# Design review: a minibinder for a Chloroflexota Nudix hydrolase domain-containing protein

Target, a Nudix hydrolase domain-containing protein from Chloroflexota: MRSGEENNFVTSKEGLGQRTPQTDNGLSVEIVLVGRSHAGIWTLPKGTPKAGETIEQVALREVQEETGLAVRLIAYIGSISYSFVRDQVRYQKQVRHFLLEAIGGDTALHDKEYDMVEWFPLSEAGRRLSYQNEVNILYQAEDVLQRWLEYQRKEGLE

Starting minibinder: MRRFALVSVSEAVKPGEGEIPEPSNLTPEQVQAAAEDLAQDDPDSPARLYYRDENGDERVIVVYPL

Backbone model:
């Protein structure tokens, strides 16, 4: 069953026009996603500041805790701000997105916030994410990443 | 092989007593993004999202947690 008929299903995916993920400079690019298996949801790592943290420190800490990775900050992608009321209390909320590079660590070392932590090719990550707003942010990050990788190639000959 | 992460960092600021937050100017796509962000919060209570639309009209929608 699986070897014959379901492999034909995989083979017919070749006719769907789906591309293998590759960068212009031949590098394979992967991105880490997190998820909760009971909900079947994949999402970006996320969190809020602790007292005394800068926003950049929060970005590094949350990824390190939730994915087990050692990371460095590459770029600020963007933000959205909005007002809401919950339990008769008014808030102004801002959500910022940062792009980081993994420089070490091990996804097996993730904390308990998410029980799924996996690498995906960048071109597949958009299909895996459960929320359209995160897909849109991923596409914005992809544009930033392509420019950053080209800049690094040009300058990183050092 | 190059490997990356993308992270969302959020802050919610509670204004002082008697203050009312100004509605953000949001496009329809941004309204959906804000609603999706609120729905991912893990509280038991709904939230009212306030925004100003493309015509300058103030709007409110109710967002329930999932």
């Amino acid at each position: 069953m699986r070897s014959g008929e379901e492999n034909n299903f995989v083979t017919s995916k070749e006719g769907l026009g789906q591309r293998t993920p590759q960068t212009d400079n031949g590098l394979s690019v992967e991105i880490v996603l997190v998820g909760r298996s009971h909900a079947g949801i994949w999402t970006l790592p996320k969190g809020t500041p602790k007292a005394g943290e800068t926003i950049e420190q929060v970005a590094l800490r949350e990824v390190q805790e939730e994915t087990g990775l050692a990371v460095r900050l590459i770029a600020y992608i963007g933000s959205i701000s909005y007002s809401f009321v919950r339990d008769q209390v008014r808030y102004q909320k801002q959500v910022r997105h940062f792009l980081l590079e993994a420089i070490g660590g091990d996804t097996a070392l993730h904390d308990k916030e998410y029980d799924m932590v996996e690498w995906f090719p960048l071109s597949e990550a958009g299909r895996r994410l459960s929320y359209q707003n995160e897909v849109n942010i991923l596409y914005q990050a992809e544009d930033v990443l392509q420019r950053w990788l080209e800049y690094q190639r040009k300058e990183g000959l050092e | 092989m190059r490997r990356f992460a993308l992270v969302s960092v959020s802050e919610a600021v509670k204004p002082g007593e008697g203050e009312i937050p100004e509605p953000s100017n949001l496009t329809p796509e941004q309204v959906q993004a804000a609603a999706e962000d609120l729905a991912q919060d893990d509280p038991d209570s709904p939230a009212r999202l306030y925004y100003r639309d493309e015509n300058g009209d103030e709007r409110v929608i109710v967002v329930y947690p999932l």

All structures described here were generated by a model, and all effects on binding were computed from them rather than measured.

## F4W, Q40R and L66R

This mutant was predicted to bind better than the starting design. W4, on the binder's first strand, kept the phenylalanine's contacts with target V29, I74, E101, L145 and W148, and its larger ring also reached L99. On the binder helix, Q40 had simply rested against target Y131. The longer, charged R40 added a salt bridge to target E134 and hydrogen bonds to T43, Y114 and the L44 backbone. Terminal R66 only grazed the target.

Fuller hydrophobic packing and the new polar network were both plausible sources of the gain. All three substitutions were carried forward in the new incumbent.

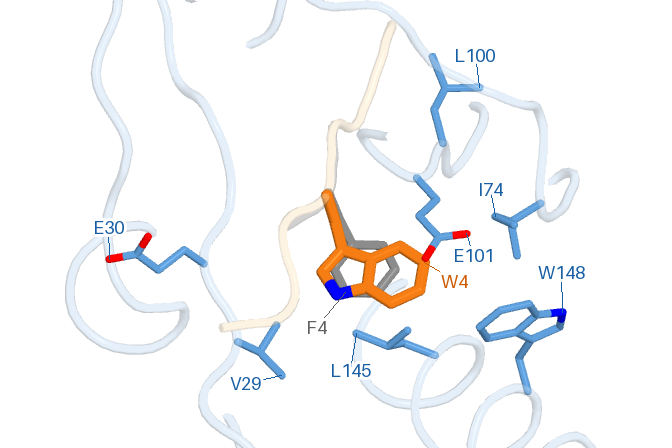
F4W beside target V29, I74, L145 and W148, with the old side chain gray, the new one orange and target residues blue. Dashes in these pictures mark polar contacts in a single prediction; the description keeps to bonds found in a majority of the models.

## V13T and I20E

The pair was predicted to be neutral, and the incumbent stayed. Binder position 13 bonded to target Q92 through its backbone, which threonine did just as valine had. E20 replaced a glancing contact with a salt bridge to target R90, but this brought no net benefit, perhaps because ion pairs on flexible loops compete with water.

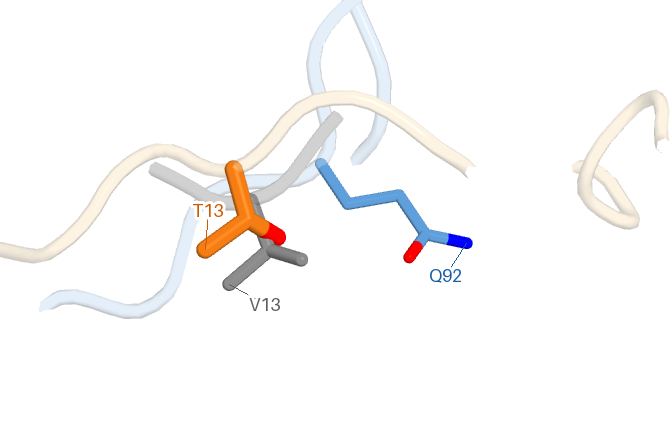
V13T with target Q92.

## R2Y, Y50I and R66I

Computed binding was about level with the incumbent's, so none of these was kept. Y2 traded the arginine's salt bridge to target E101 for hydrophobic contact with L27, V29 and L149, while nearby binder W4 exchanged some packing partners for others. I50 preserved the tyrosine's backbone bond to target S83 and its contact with V85. Binder position 66 remained marginal.

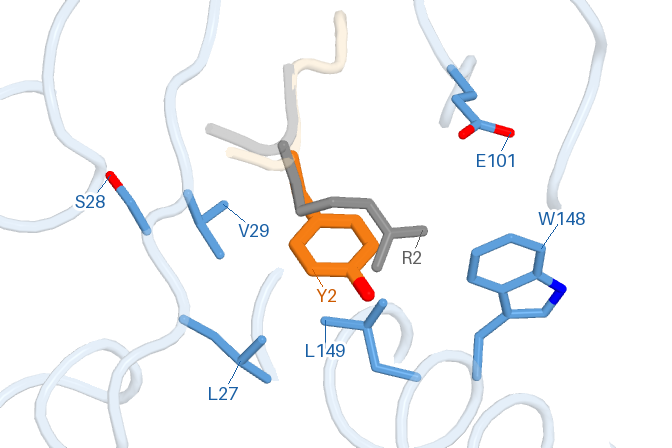
R2Y near target L27, V29, E101 and L149.

## G16E, S45Y and E58V

This mutant was a far poorer predicted binder and was discarded. Binder loop residue S45 had hydrogen-bonded to target D87. The bulky tyrosine lost that bond and only brushed target K46, G47, T48 and K93 in a shifted pose. Neither E16 nor V58 held a steady target contact. Replacing a flexible glycine could also have strained the binder, so the cause remained open.

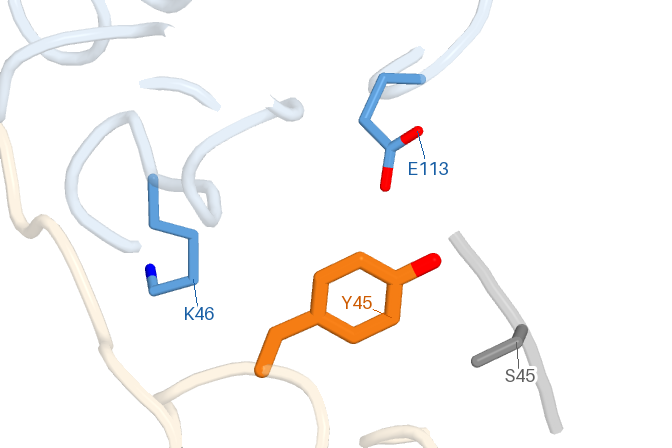
S45Y near target K46 and E113, with the old binder laid onto the new pose.

## R40Q and E58P

Computed binding went down, and the incumbent was retained. Back at binder position 40, glutamine touched target Y131 and hydrogen-bonded to K46, but lost the arginine's links to T43, L44, Y114 and E134. This supported a role for R40 without isolating it, since P58 made no steady target contact but might have disturbed the binder's third strand.

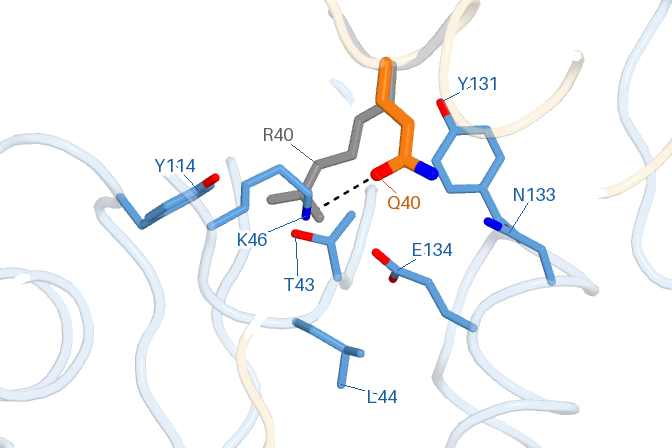
R40Q among target T43, L44, K46, Y114, Y131 and E134.

## S10H and L49H

These substitutions were computed to be strongly unfavorable and were dropped. H10 kept the serine's backbone bond to target G47, added contact with K46 and hydrogen-bonded to K93. On the binder's second strand, H49 lost the leucine's packing against target Y82. Removing that hydrophobic support may have outweighed the new contacts, or histidine may have crowded position 10.

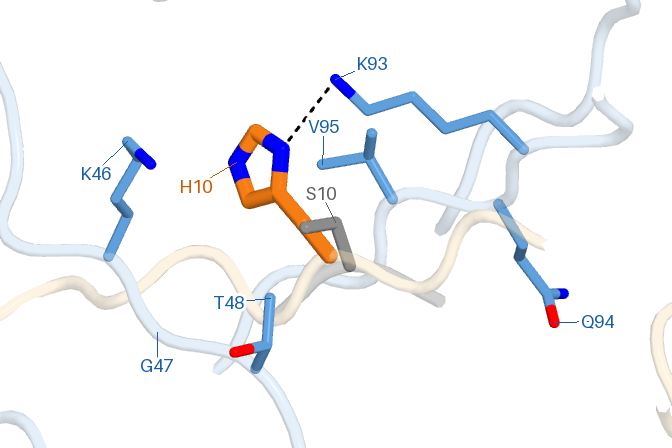
S10H beside target K46, G47, K93 and V95.

## E11D and E22A

The mutant was predicted to bind worse than the incumbent and was set aside. Binder E11 had lain against target P49 and I55 and formed a salt bridge with R96. Aspartate, with the same charge but one methylene fewer, lost both I55 and R96, suggesting that reach mattered. Binder R40 also lost part of its network, while loop residue A22 only skimmed target S83.

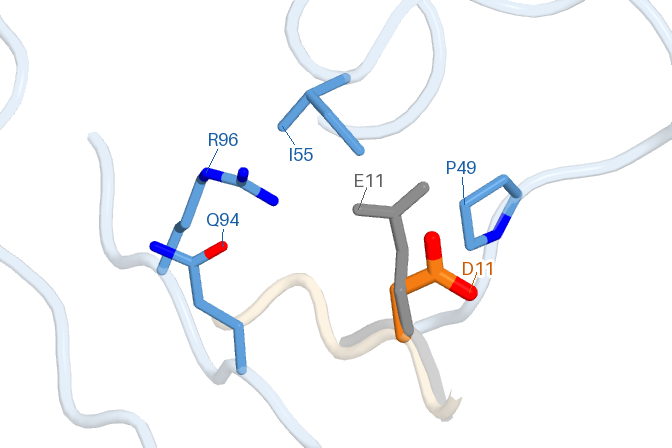
E11D with target P49, I55, Q94 and R96.

## E58K and R66N

Predicted binding was essentially unchanged, leaving the incumbent in place. Binder E58 and R66 had made only faint target contacts, and their replacements made no steady ones. Both positions appeared peripheral, even accommodating a charge reversal at 58.

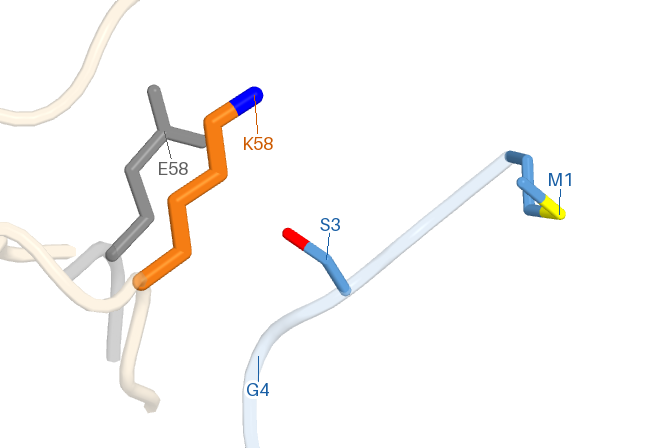
E58K near target M1, S3 and G4.

## A5G and D37Y

This pair was predicted to be neutral and was not adopted. G5 preserved the alanine's backbone bond to target L100. On the binder helix, D37 had formed salt bridges with target K46 and K93 and a hydrogen bond with Y82. Tyrosine gave these up and lay against target V95, so its nonpolar surface may have compensated for the lost polar interactions.

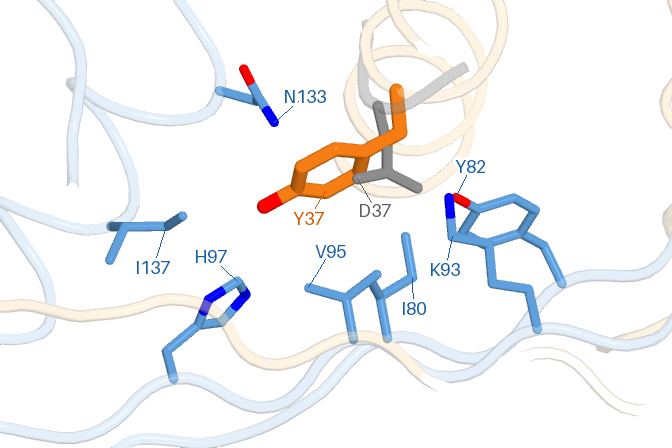
D37Y among target Y82, K93 and V95.

## E36P, A47V and R59E

Computed binding fell steeply, and the incumbent stood. Binder E36 had touched target Y131 and hydrogen-bonded to the backbone of Q132 and N133. Proline made none of these contacts and probably distorted the helix, since the pose shifted and binder A34 and D37 lost interactions with target Y82. V47 gained contact with that tyrosine, but E59 lost the arginine's salt bridge to target E5.

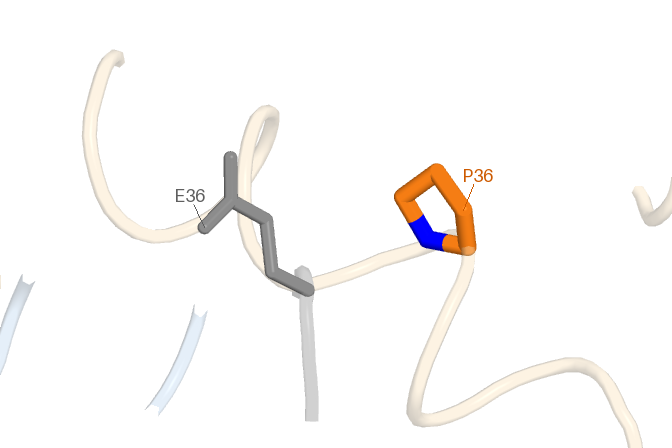
E36P, with the old binder laid onto the new pose and no target residue close enough to draw.

## R3A and R66Y

This mutant was a poorer predicted binder and was not kept. A3 retained the backbone bond to target A102 and contact with W119, but could not replace the arginine's salt bridge to E30. Y66 settled against target Y131, while binder R40 lost its contacts with T43, L44 and K46. Either loss could have contributed.

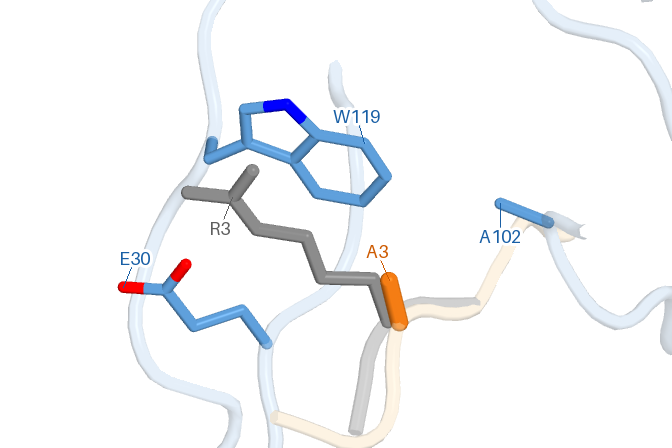
R3A beside target E30, A102 and W119.

## V13T and P15I

Together these were predicted to be beneficial, and the mutant became the incumbent. P15, near the end of the binder's first strand, had touched only target R90. I15 also reached Y91 and Q92, and both it and binder G16 formed backbone bonds with R90. Proline lacks an amide hydrogen, so replacing it with strand-favoring isoleucine plausibly extended the pairing, although binder Y50 lost its backbone bond to target S83.

T13 kept its bond to target Q92. Because V13T had appeared earlier in a neutral mutant, P15I was the likelier contributor, though it was never tested alone.

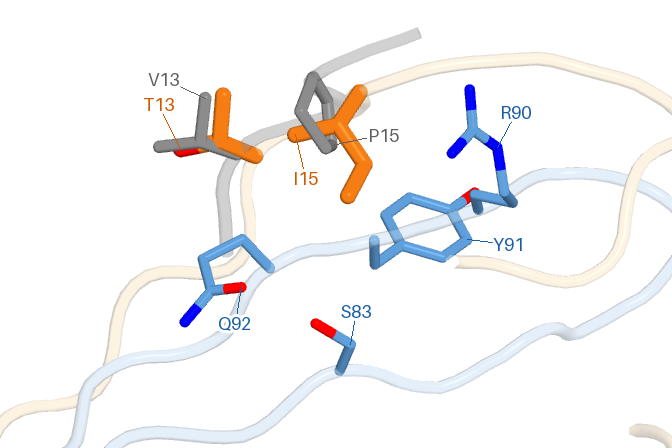
P15I and V13T alongside target R90, Y91 and Q92.

## R3I, E22P and P46D

The combination was computed to be unfavorable relative to the new incumbent and was dropped. I3 lay against target A102 and W119 but, like alanine before it, lacked the salt bridge to E30. Binder loop positions 22 and 46 had only slight target contacts before and after. The repeated loss suggested that position 3 benefited from a positive charge.

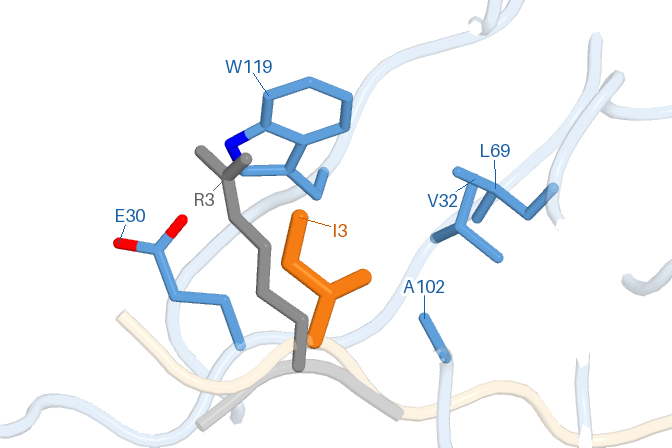
R3I near target E30, A102 and W119.

## D37A and R66K

Computed binding went down, so neither substitution was retained. A37 lost the aspartate's bonds to target K46, K93 and Y82, and K66 had no steady contact. Position 66 had varied in neutral mutants, making D37A the likelier cause. Unlike tyrosine, alanine offered little packing in exchange.

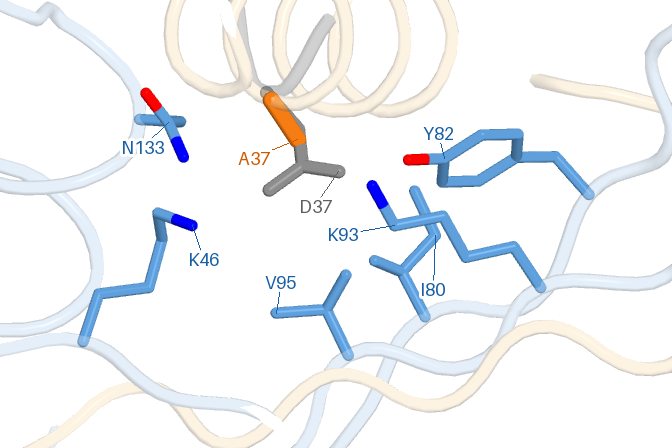
D37A among target K46, Y82, K93 and V95.

## K14R and L49A

This mutant was predicted to bind far worse and was discarded. R14 kept the lysine's contact with target V89 and added Y91. A49 no longer reached target Y82, and the binder helix lost contacts with K46, Q132 and N133. Both replacements of L49 had now accompanied large drops, suggesting that leucine supported the helix as well as touching the target.

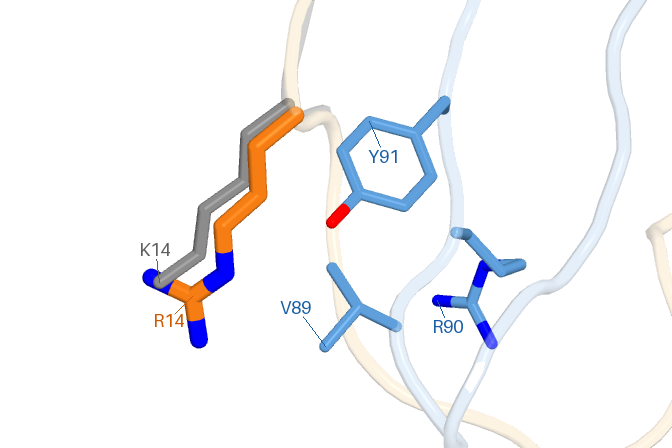
K14R with target V89, R90 and Y91.

## A5E and G16S

The pair was predicted to be highly deleterious, and the incumbent remained. The pose shifted, E5 lost the backbone bond to target L100, and S16 lost the one to R90. Binder M1 and R2 also lost contacts. Position 5 had tolerated glycine, so a larger, charged residue may not have fitted. However, both replacements of G16 had come with shifted poses, leaving either substitution suspect.

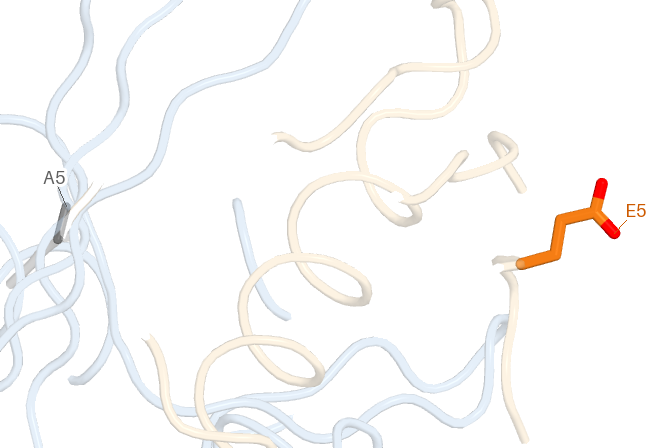
A5E, with the old binder laid onto the new pose and no target residue close enough to draw.

## V7M, E36R and L38E

Computed binding dropped sharply, and the mutant was set aside. Binder V7 had nestled among target P45, A59, V63, F98 and L100. The longer methionine lost packing against F98 and L100 and reached K46 and E62 instead. R36 lost the glutamate's bonds to the target Q132 and N133 backbone. E38 gained salt bridges to target R86 and K93, but placed a charge against Y82 and F84, where leucine was probably better suited. Binder E11 also lost target R96.

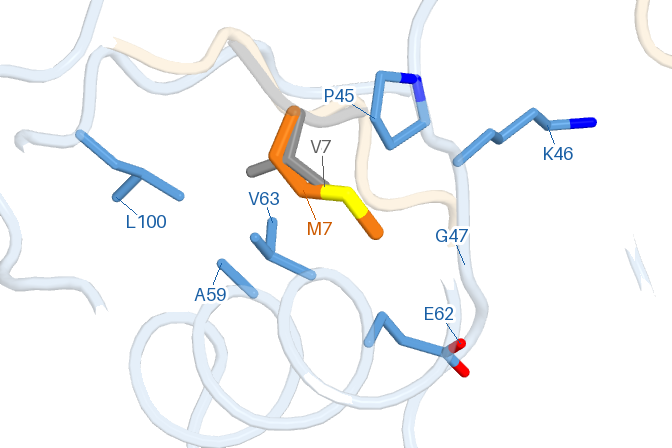
V7M among target P45, K46, A59, E62, V63 and L100.

## I20Q, D37A and P46D

This mutant was a much poorer predicted binder and was not adopted. A37 again lost the bonds to target K46, K93 and Y82. Q20 gained a backbone hydrogen bond to target R90, D46 remained marginal, and binder E11 lost target I55 and R96. The drop exceeded that of the earlier D37A mutant, but the contacts did not clearly assign the difference to any substitution.

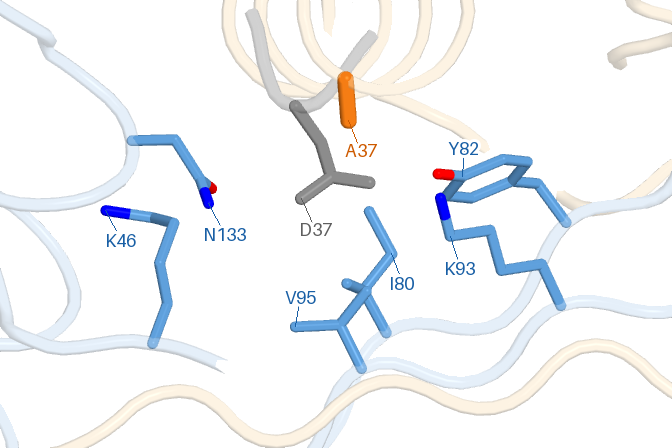
D37A beside target K46, Y82 and K93.

## The final design

The best design carried F4W, V13T, P15I, Q40R and L66R. It was predicted to bind far better than the start, with a confidently modelled interface.

Final sequence: MRRWALVSVSEATKIGEGEIPEPSNLTPEQVQAAAEDLARDDPDSPARLYYRDENGDERVIVVYPR

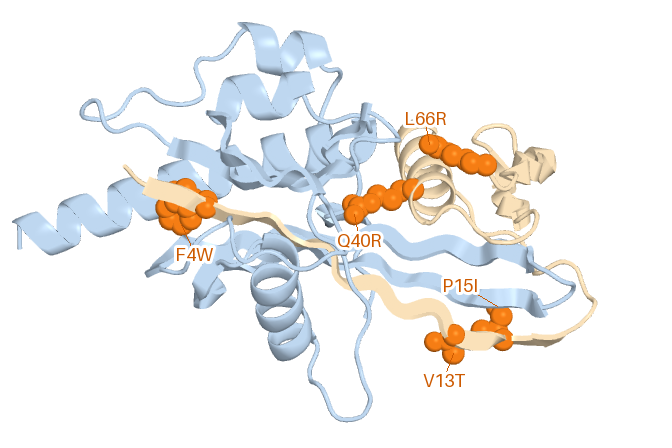
The final complex, with the target pale blue, the binder pale orange and side chains that differ from the start shown as orange spheres.

## What the predictions favor

The predictions favored a long binder strand paired with the target backbone, from S28 and E30 at one end to R90 at the other. Along it, the preferred residues were arginine at 3 facing target E30, a large aromatic at 4 near L145 and W148, a small residue at 5, valine at 7 against F98, and glutamate at 11 to reach R96. Binder L6 and V9 supplied further hydrophobic packing but were never varied. Isoleucine at 15, followed by glycine, extended the pairing.

On the binder helix, the predictions favored E36 against the target Q132 and N133 backbone, R40 reaching E134, and either aspartate or tyrosine at 37. Leucines at binder positions 38 and 49 covered target Y82. Positions 58 and 66 appeared more permissive.

Changes to avoid included proline in the helix, alanine at 37, shortening E11, removing the charge at 3, and replacing G16 or L49. Added salt bridges did not by themselves ensure better predicted binding. Every mutant combined substitutions, so these preferences remained inferences.